# A minibinder against the RsbRD N-terminal domain

A tryptophan sits midway along a helix of the target, in a patch of leucine, methionine and phenylalanine with arginines toward one end and an aspartate toward the other. The target is an RsbT co-antagonist protein RsbRD N-terminal domain-containing protein from bacteria, and the design facing this patch is a 73-residue minibinder. All structures are computed, so every effect on binding is a prediction rather than a measurement.

Target sequence: MKQPVIRKKNILFNRFVKLIEENYESLTQIFMNDLLRHPETTAYRGIDRDLIYQSSAYIFKDLSKWISREFSKEKIEERYAKIGRDRFEMGIPVHQVIKGLILQRRHIWLFVMDKMYDDKTDYMEALEVNNRVTLYFDRAMLSALKGYNEMINRQLR

Starting binder: GKKELVEKFLKVLANSPSAEAVKAFKESYPELIKKIEKFVGENADNDEAIFNYMLFIFILSNGTAEELKEKLS

This is the structural model for those sequences.
């Protein structure tokens, strides 16, 4: 039986990954505007905006590193567990922490849709980014929940 | 008309009915707006095609088909 030929593209050279990294400052600001306005993330409105910016911009700035396996699974998990613990200490309800990550992923997709041409190459590259970003955020959300839960358990003792 | 439908959809994507939020969304993703307007204009007589196009954009923004139907009605 013939295996389908799946060309593993080097995500480091994906057009949309490069565009996101090149526009990370504006994309972070777009995300923050949504986060601070969104009715399901109201707790973020009381948080220092420079803190939100710094904690949010790094994924856009170095997207290729985060989704290309350059960073280990354990590095991603460790970072988001710390984020989960930090968000607990800031008093942000856990469902809003998760919603914030969902919104961040949403803006990556909207940016890709904004920049893509209606051709086969762009659709294939967009799907590759979407697949890699989805896997990253699935891991991020699970790890944030675990870190948050650690703090809940400490508080209950 | 279809112009009204597009505006409803932009309110859905902006997560707010406010004109301010919709304006900010349009400024954030101007090429996406042009694409939406073009597709809807070119397919004005095909409601199913328009809905499926809007659903494609919306579902990856963590929505559902039922939610979109309700918000666009």
């Amino acid at each position: 039986m013939k295996q389908p030929v799946i060309r593993k593209k080097n995500i480091l050279f994906n057009r949309f990954v490069k565009l996101i990294e090149e526009n990370y400052e504006s994309l972070t600001q777009i995300f923050m505007n949504d986060l601070l306005r969104h009715p399901e993330t109201t707790a973020y409105r009381g948080i220092d905006r420079d803190l939100i910016y710094q904690s949010s911009a790094y994924i856009f700035k170095d997207l290729s590193k985060w989704i290309s396996r350059e960073f280990s699974k354990e590095k991603i998990e460790e970072r988001y567990a710390k984020i989960g613990r930090d968000r607990f200490e800031m008093g942000i309800p856990v469902h809003q922490v998760i919603k914030g990550l969902i919104l961040q992923r949403r803006h990556i997709w909207l940016f890709v849709m904004d920049k893509m041409y209606d051709d086969k190459t762009d659709y294939m590259e967009a799907l590759e980014v979407n697949n890699r970003v989805t896997l990253y955020f699935d891991r991020a959300m699970l790890s944030a929940l675990k870190g948050y839960n650690e703090m809940i358990n400490r508080q209950l003792r | 008309g279809k112009k009204e439908l597009v505006e409803k959809f932009l309110k859905v994507l902006a997560n707010s009915p406010s004109a301010e939020a919709v304006k900010a969304f349009k400024e954030s993703y101007p090429e996406l707006i042009k694409k939406i307007e073009k597709f809807v204009g070119e397919n004005a007589d095909n409601d199913e095609a328009i809905f499926n196009y809007m659903l494609f954009i919306f579902i990856l923004s963590n929505g559902t088909a039922e939610e979109l139907k309700e918000k666009l009605s």

Each mutant is made from the best design so far, the incumbent, and compared with it.

## The loop over target H107

Here binder Y29→W lowers predicted binding sharply. The tyrosine reaches from a loop to lie against target I30, H107, L110, F111 and D114, and it hydrogen-bonds to H107. With tryptophan, the binder cannot be placed reliably. The larger ring probably fits poorly, and it has no hydroxyl to offer.

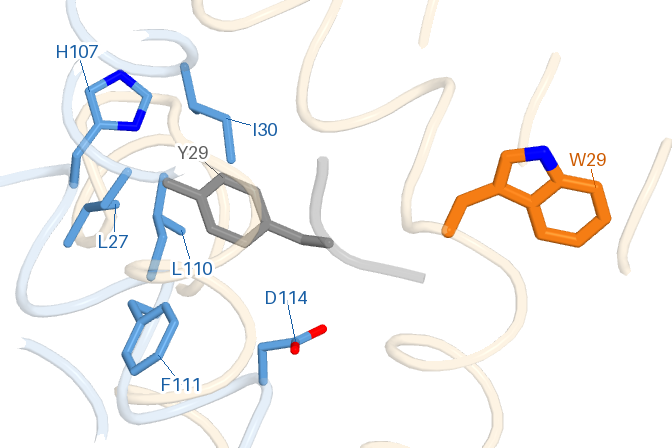
Binder Y29→W laid onto the earlier pose, with the old side chain gray, the new one orange, and target residues including I30, H107 and F111 blue. Only one of the repeated predictions is pictured each time, with dashes for its possible hydrogen bonds; only those that persist from model to model count as bonds in the text.

With Y29→H, the modelled association seems to deteriorate. Histidine is aromatic and can form hydrogen bonds, but it is shorter and more polar than tyrosine, and this mutant also lacks a trustworthy pose. I suspect it cannot both cover the hydrophobic patch and reach target H107.

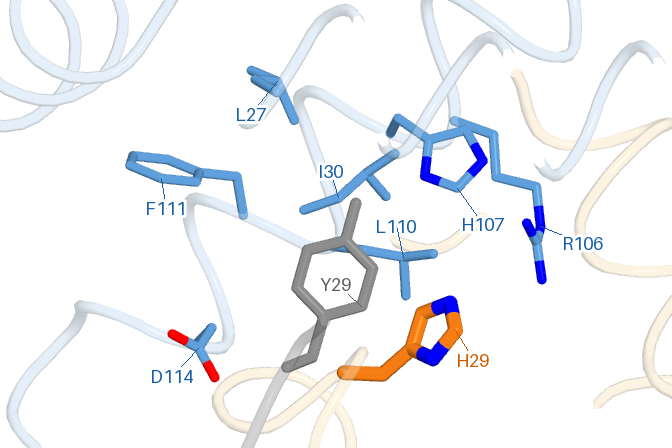
Binder Y29→H laid onto the earlier pose, near target I30, H107, L110 and F111.

## Helix 4 beside target W109

In the L60→Y mutant, predicted binding is stronger than in the incumbent. Leucine, on binder helix 4, rests against target W109 alone. Tyrosine keeps that contact and extends to target L127 and N130, a mixed surface that may suit a ring with a polar tip. Y60 is carried forward.

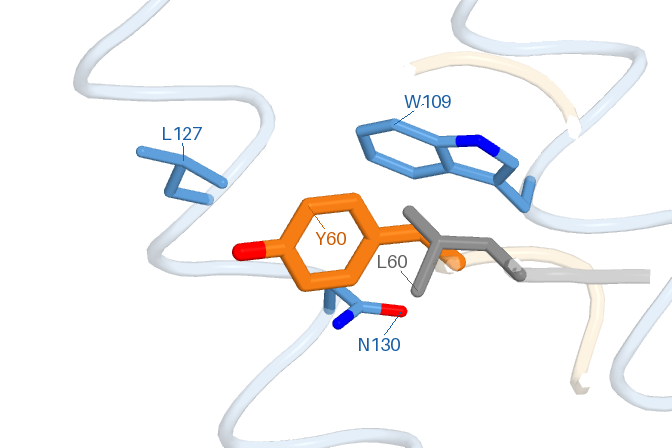
Binder L60→Y beside target W109, L127 and N130.

## The turn into helix 3

The binder is modified through Y29→E, and its computed affinity falls steeply. In the incumbent, Y29 hydrogen-bonds to both the side chain and the backbone of target H107. Glutamate leaves the binding mode uncertain. It removes the ring and would put a negative charge among hydrophobic residues and near target D114, which is likely to be costly.

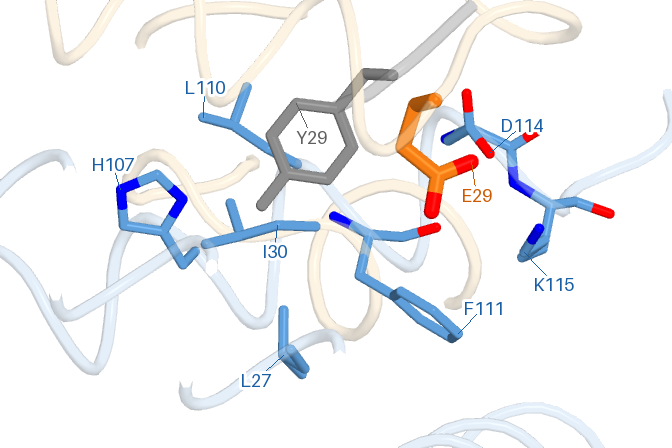
Binder Y29→E laid onto the earlier pose, near target H107, L110, F111 and D114.

The substitution under test is P30→I, and the result is predicted to be a much looser binder than the incumbent. The proline, at the start of binder helix 3, only grazes target D114, yet the mutant has no dependable pose. Direct contacts do not explain this. Proline may set the turn that presents its neighbour Y29.

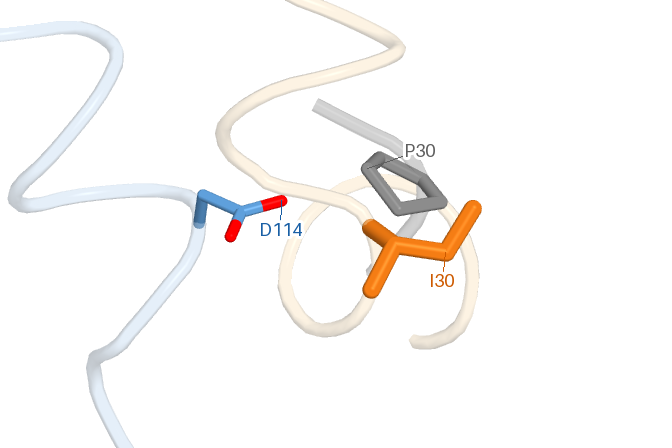
Binder P30→I laid onto the earlier pose, beside target D114.

## Along target W109 and M113

Here Y60→V greatly reduces predicted binding. Valine still meets target W109 but gives up L127 and N130, and binder Y29 loses its hydrogen bond to the target H107 backbone. A β-branched residue is often awkward in a helix, so the cost may reflect a shift in how the binder sits as well as the shorter reach.

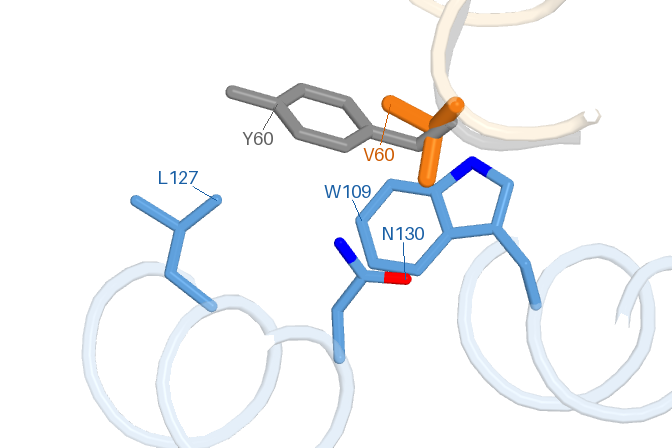
Binder Y60→V with target W109, L127 and N130.

With L32→F, the modelled association appears to weaken severely. This helix 3 leucine lies against target M113 and D114, and its backbone hydrogen-bonds to D114. Phenylalanine keeps all that and adds target L110, while binder N15 gains a hydrogen bond to target H38. However, binder F56 comes away from target W109 and M113, and Y29 loses its bond to the target H107 backbone. The extra bulk seems to be accommodated at the expense of the surrounding interface.

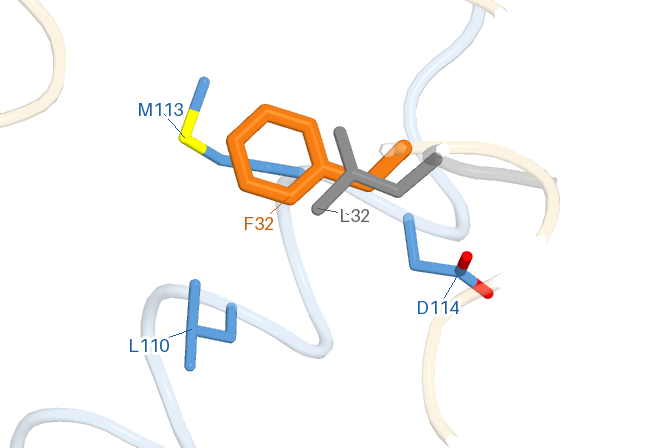
Binder L32→F against target L110, M113 and D114.

In the I57→G mutant, binding is predicted to be far weaker than in the incumbent. The backbone of I57, on binder helix 4, hydrogen-bonds to target W109, whereas glycine makes only glancing contact with W109 and M113. Even a backbone bond can depend on the side chain, here presumably because isoleucine steadies this stretch of helix.

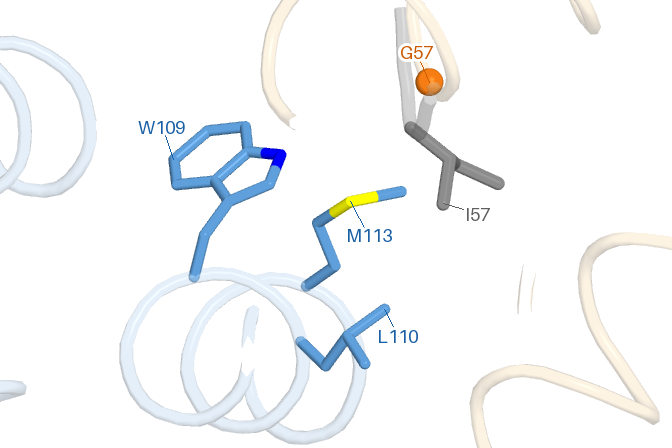
Binder I57→G near target W109, L110 and M113.

The binder is altered by Y60→G, and its predicted affinity rises. Glycine gives up the contacts with target L127 and N130 and merely brushes W109, while binder K35 gains contact with target D114. These changes do not readily explain the improvement. Tyrosine may earn its space through extra contacts, while having no side chain may let the helix settle better still. G60 replaces Y60 in the incumbent.

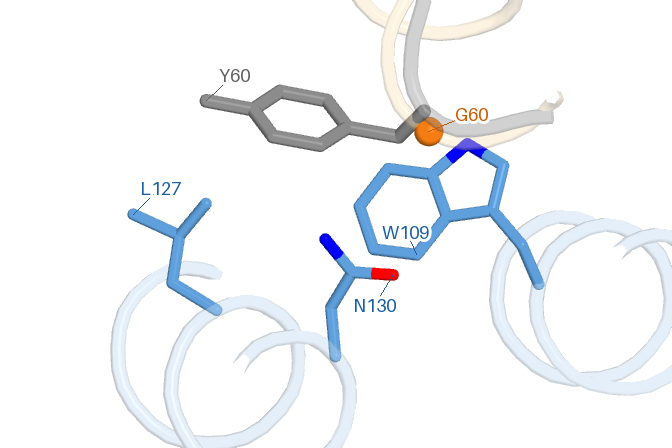
Binder Y60→G with target W109, L127 and N130.

## The surface of helix 2

Next under evaluation is E20→K, which gives a binder predicted to be about as tight as the incumbent. Neither glutamate nor lysine at this helix 2 position keeps a lasting contact with the target, which is probably why reversing the charge matters so little. E20 stays.

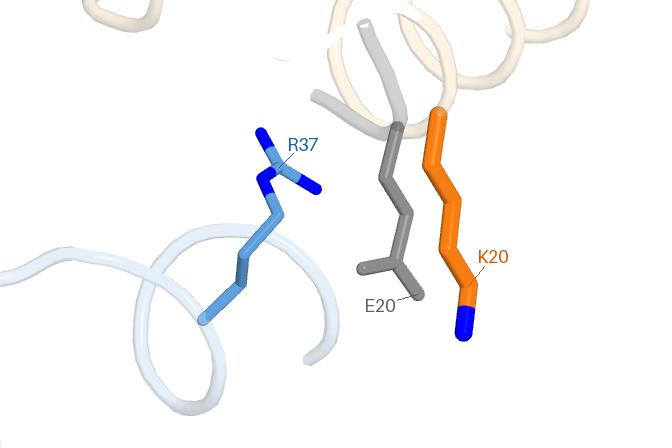
Binder E20→K shown with target R37.

## Helix 4 across target R106 and W109

Here G60→S lowers computed binding. Serine restores contact with target W109, but the hydrogen bond from the binder I57 backbone to W109 disappears, as does the contact between binder K35 and target D114. Touching the tryptophan from position 60 is apparently no benefit in itself, and serine lacks the further reach of tyrosine.

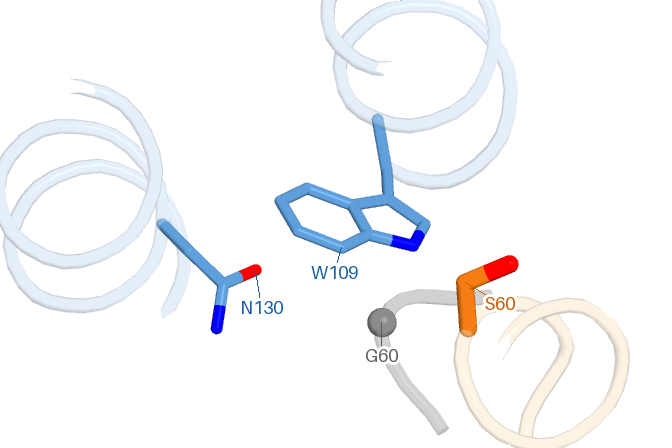
Binder G60→S beside target W109 and N130.

With S61→L, the predicted association improves greatly. Serine on helix 4 hardly reaches target R106, whereas leucine nestles against R106, W109 and L110. The aliphatic stem of the arginine, the indole and the target leucine make a nonpolar surface, and burying it is the likely source of the gain. Binder N15 also comes to rest on R106, while binder N62 loses a hydrogen bond to target R105. L61 joins G60 in the incumbent.

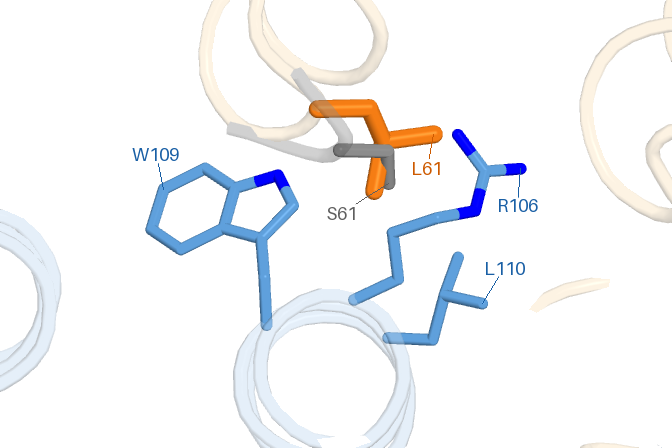
Binder S61→L among target R106, W109 and L110.

In the G60→R mutant, the modelled interaction is much weaker than in the incumbent. Glycine now skims target R105, W109 and N130, while arginine presses on W109 and M113. Binder L61 gains contact with M113, and the binder V12 backbone gains a hydrogen bond to target R106, but binder F56 loses its packing against target W109, M113 and L127. The long, charged side chain seems to displace a more useful aromatic one.

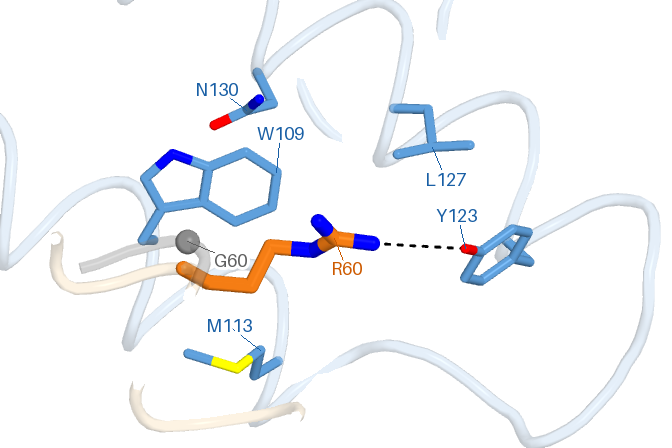
Binder G60→R with target W109, M113, Y123, L127 and N130.

## Helix 1 at target R106

The binder is changed through L13→Y, and its expected affinity falls. Both residues hydrogen-bond to target R106 through their backbone on helix 1, and the ring adds no packing. Binder N62 regains its bond to target R105, so the contacts leave the loss unexplained.

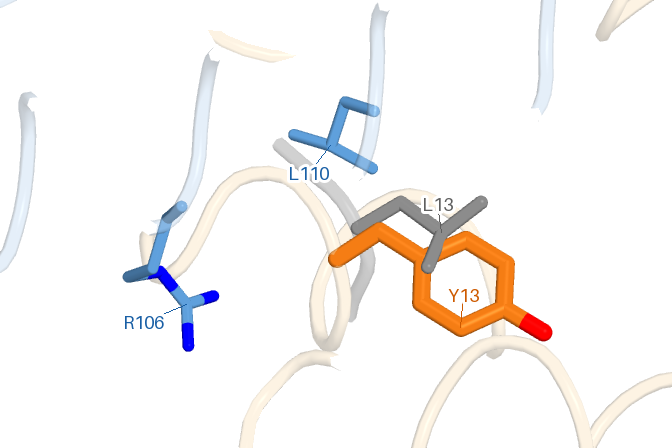
Binder L13→Y near target R106 and L110.

When L13→R is evaluated, the predicted result is a far looser binder than the incumbent. The backbone bond survives and arginine adds packing against target R106 and L110, but it also brings its positive charge close to that of R106. Binder N15 loses its contact with R106 too. Repulsion plausibly outweighs the added packing.

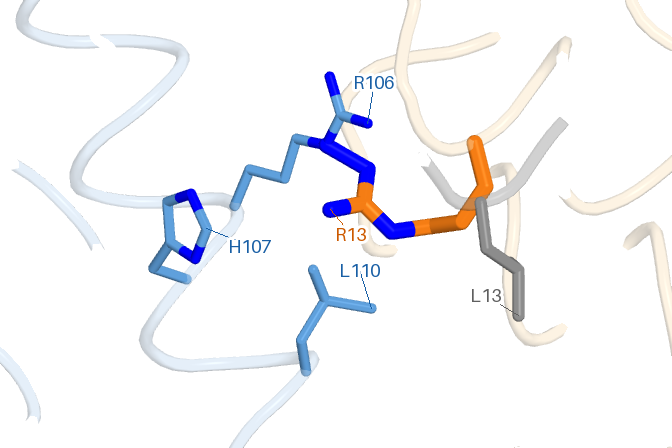
Binder L13→R near target R106, H107 and L110.

## The end of the target helix

Here K35→Y lowers predicted binding drastically. From binder helix 3, the lysine hydrogen-bonds to the backbone of target M113, D114 and M116, where the target helix gives way to a loop. Exposed carbonyls at the C-terminal end of a helix are natural partners for an ammonium group. Tyrosine probably cannot cap them in the same way, and the mutant finds no convincing placement.

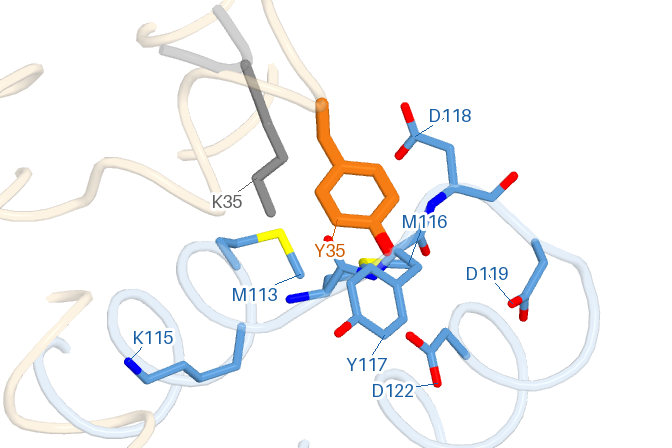
Binder K35→Y laid onto the earlier pose, near target M113, K115, M116 and D118.

## The whole interface

The best design carries L60→G and S61→L. It is predicted to bind far better than the start, and its interface is modelled with confidence.

Final binder: GKKELVEKFLKVLANSPSAEAVKAFKESYPELIKKIEKFVGENADNDEAIFNYMLFIFIGLNGTAEELKEKLS

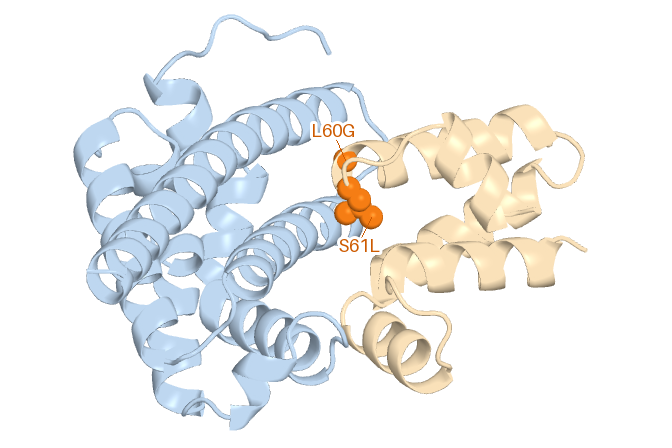
The final complex, with the target pale blue, the binder pale orange, and the substitutions L60→G and S61→L as orange spheres.

The predictions favor a binder that covers the nonpolar stretch around target W109, L110 and M113 with well-fitted hydrophobic side chains. Binder L61 is the clearest case, lying against target R106, W109 and L110. Binder F25, L32, F56 and I57 complete the cover, with leucine preferred to phenylalanine at 32 and isoleucine to glycine at 57. The roles of F25 and F56 are inferred from contacts alone. At binder position 60, glycine does best and tyrosine beats leucine, while valine, serine and arginine each lose to the residue they replace.

Around this core, the models favor tyrosine at binder position 29 for packing and hydrogen bonding at target H107, proline beside it at 30, and lysine at 35 for the backbone at the end of the target helix. Leucine is preferred at binder position 13, where a positive charge close to target R106 is best avoided. They also argue against bulk that gains local contacts while lifting binder F56 off the target, since both mutants that do so are predicted to bind far more weakly.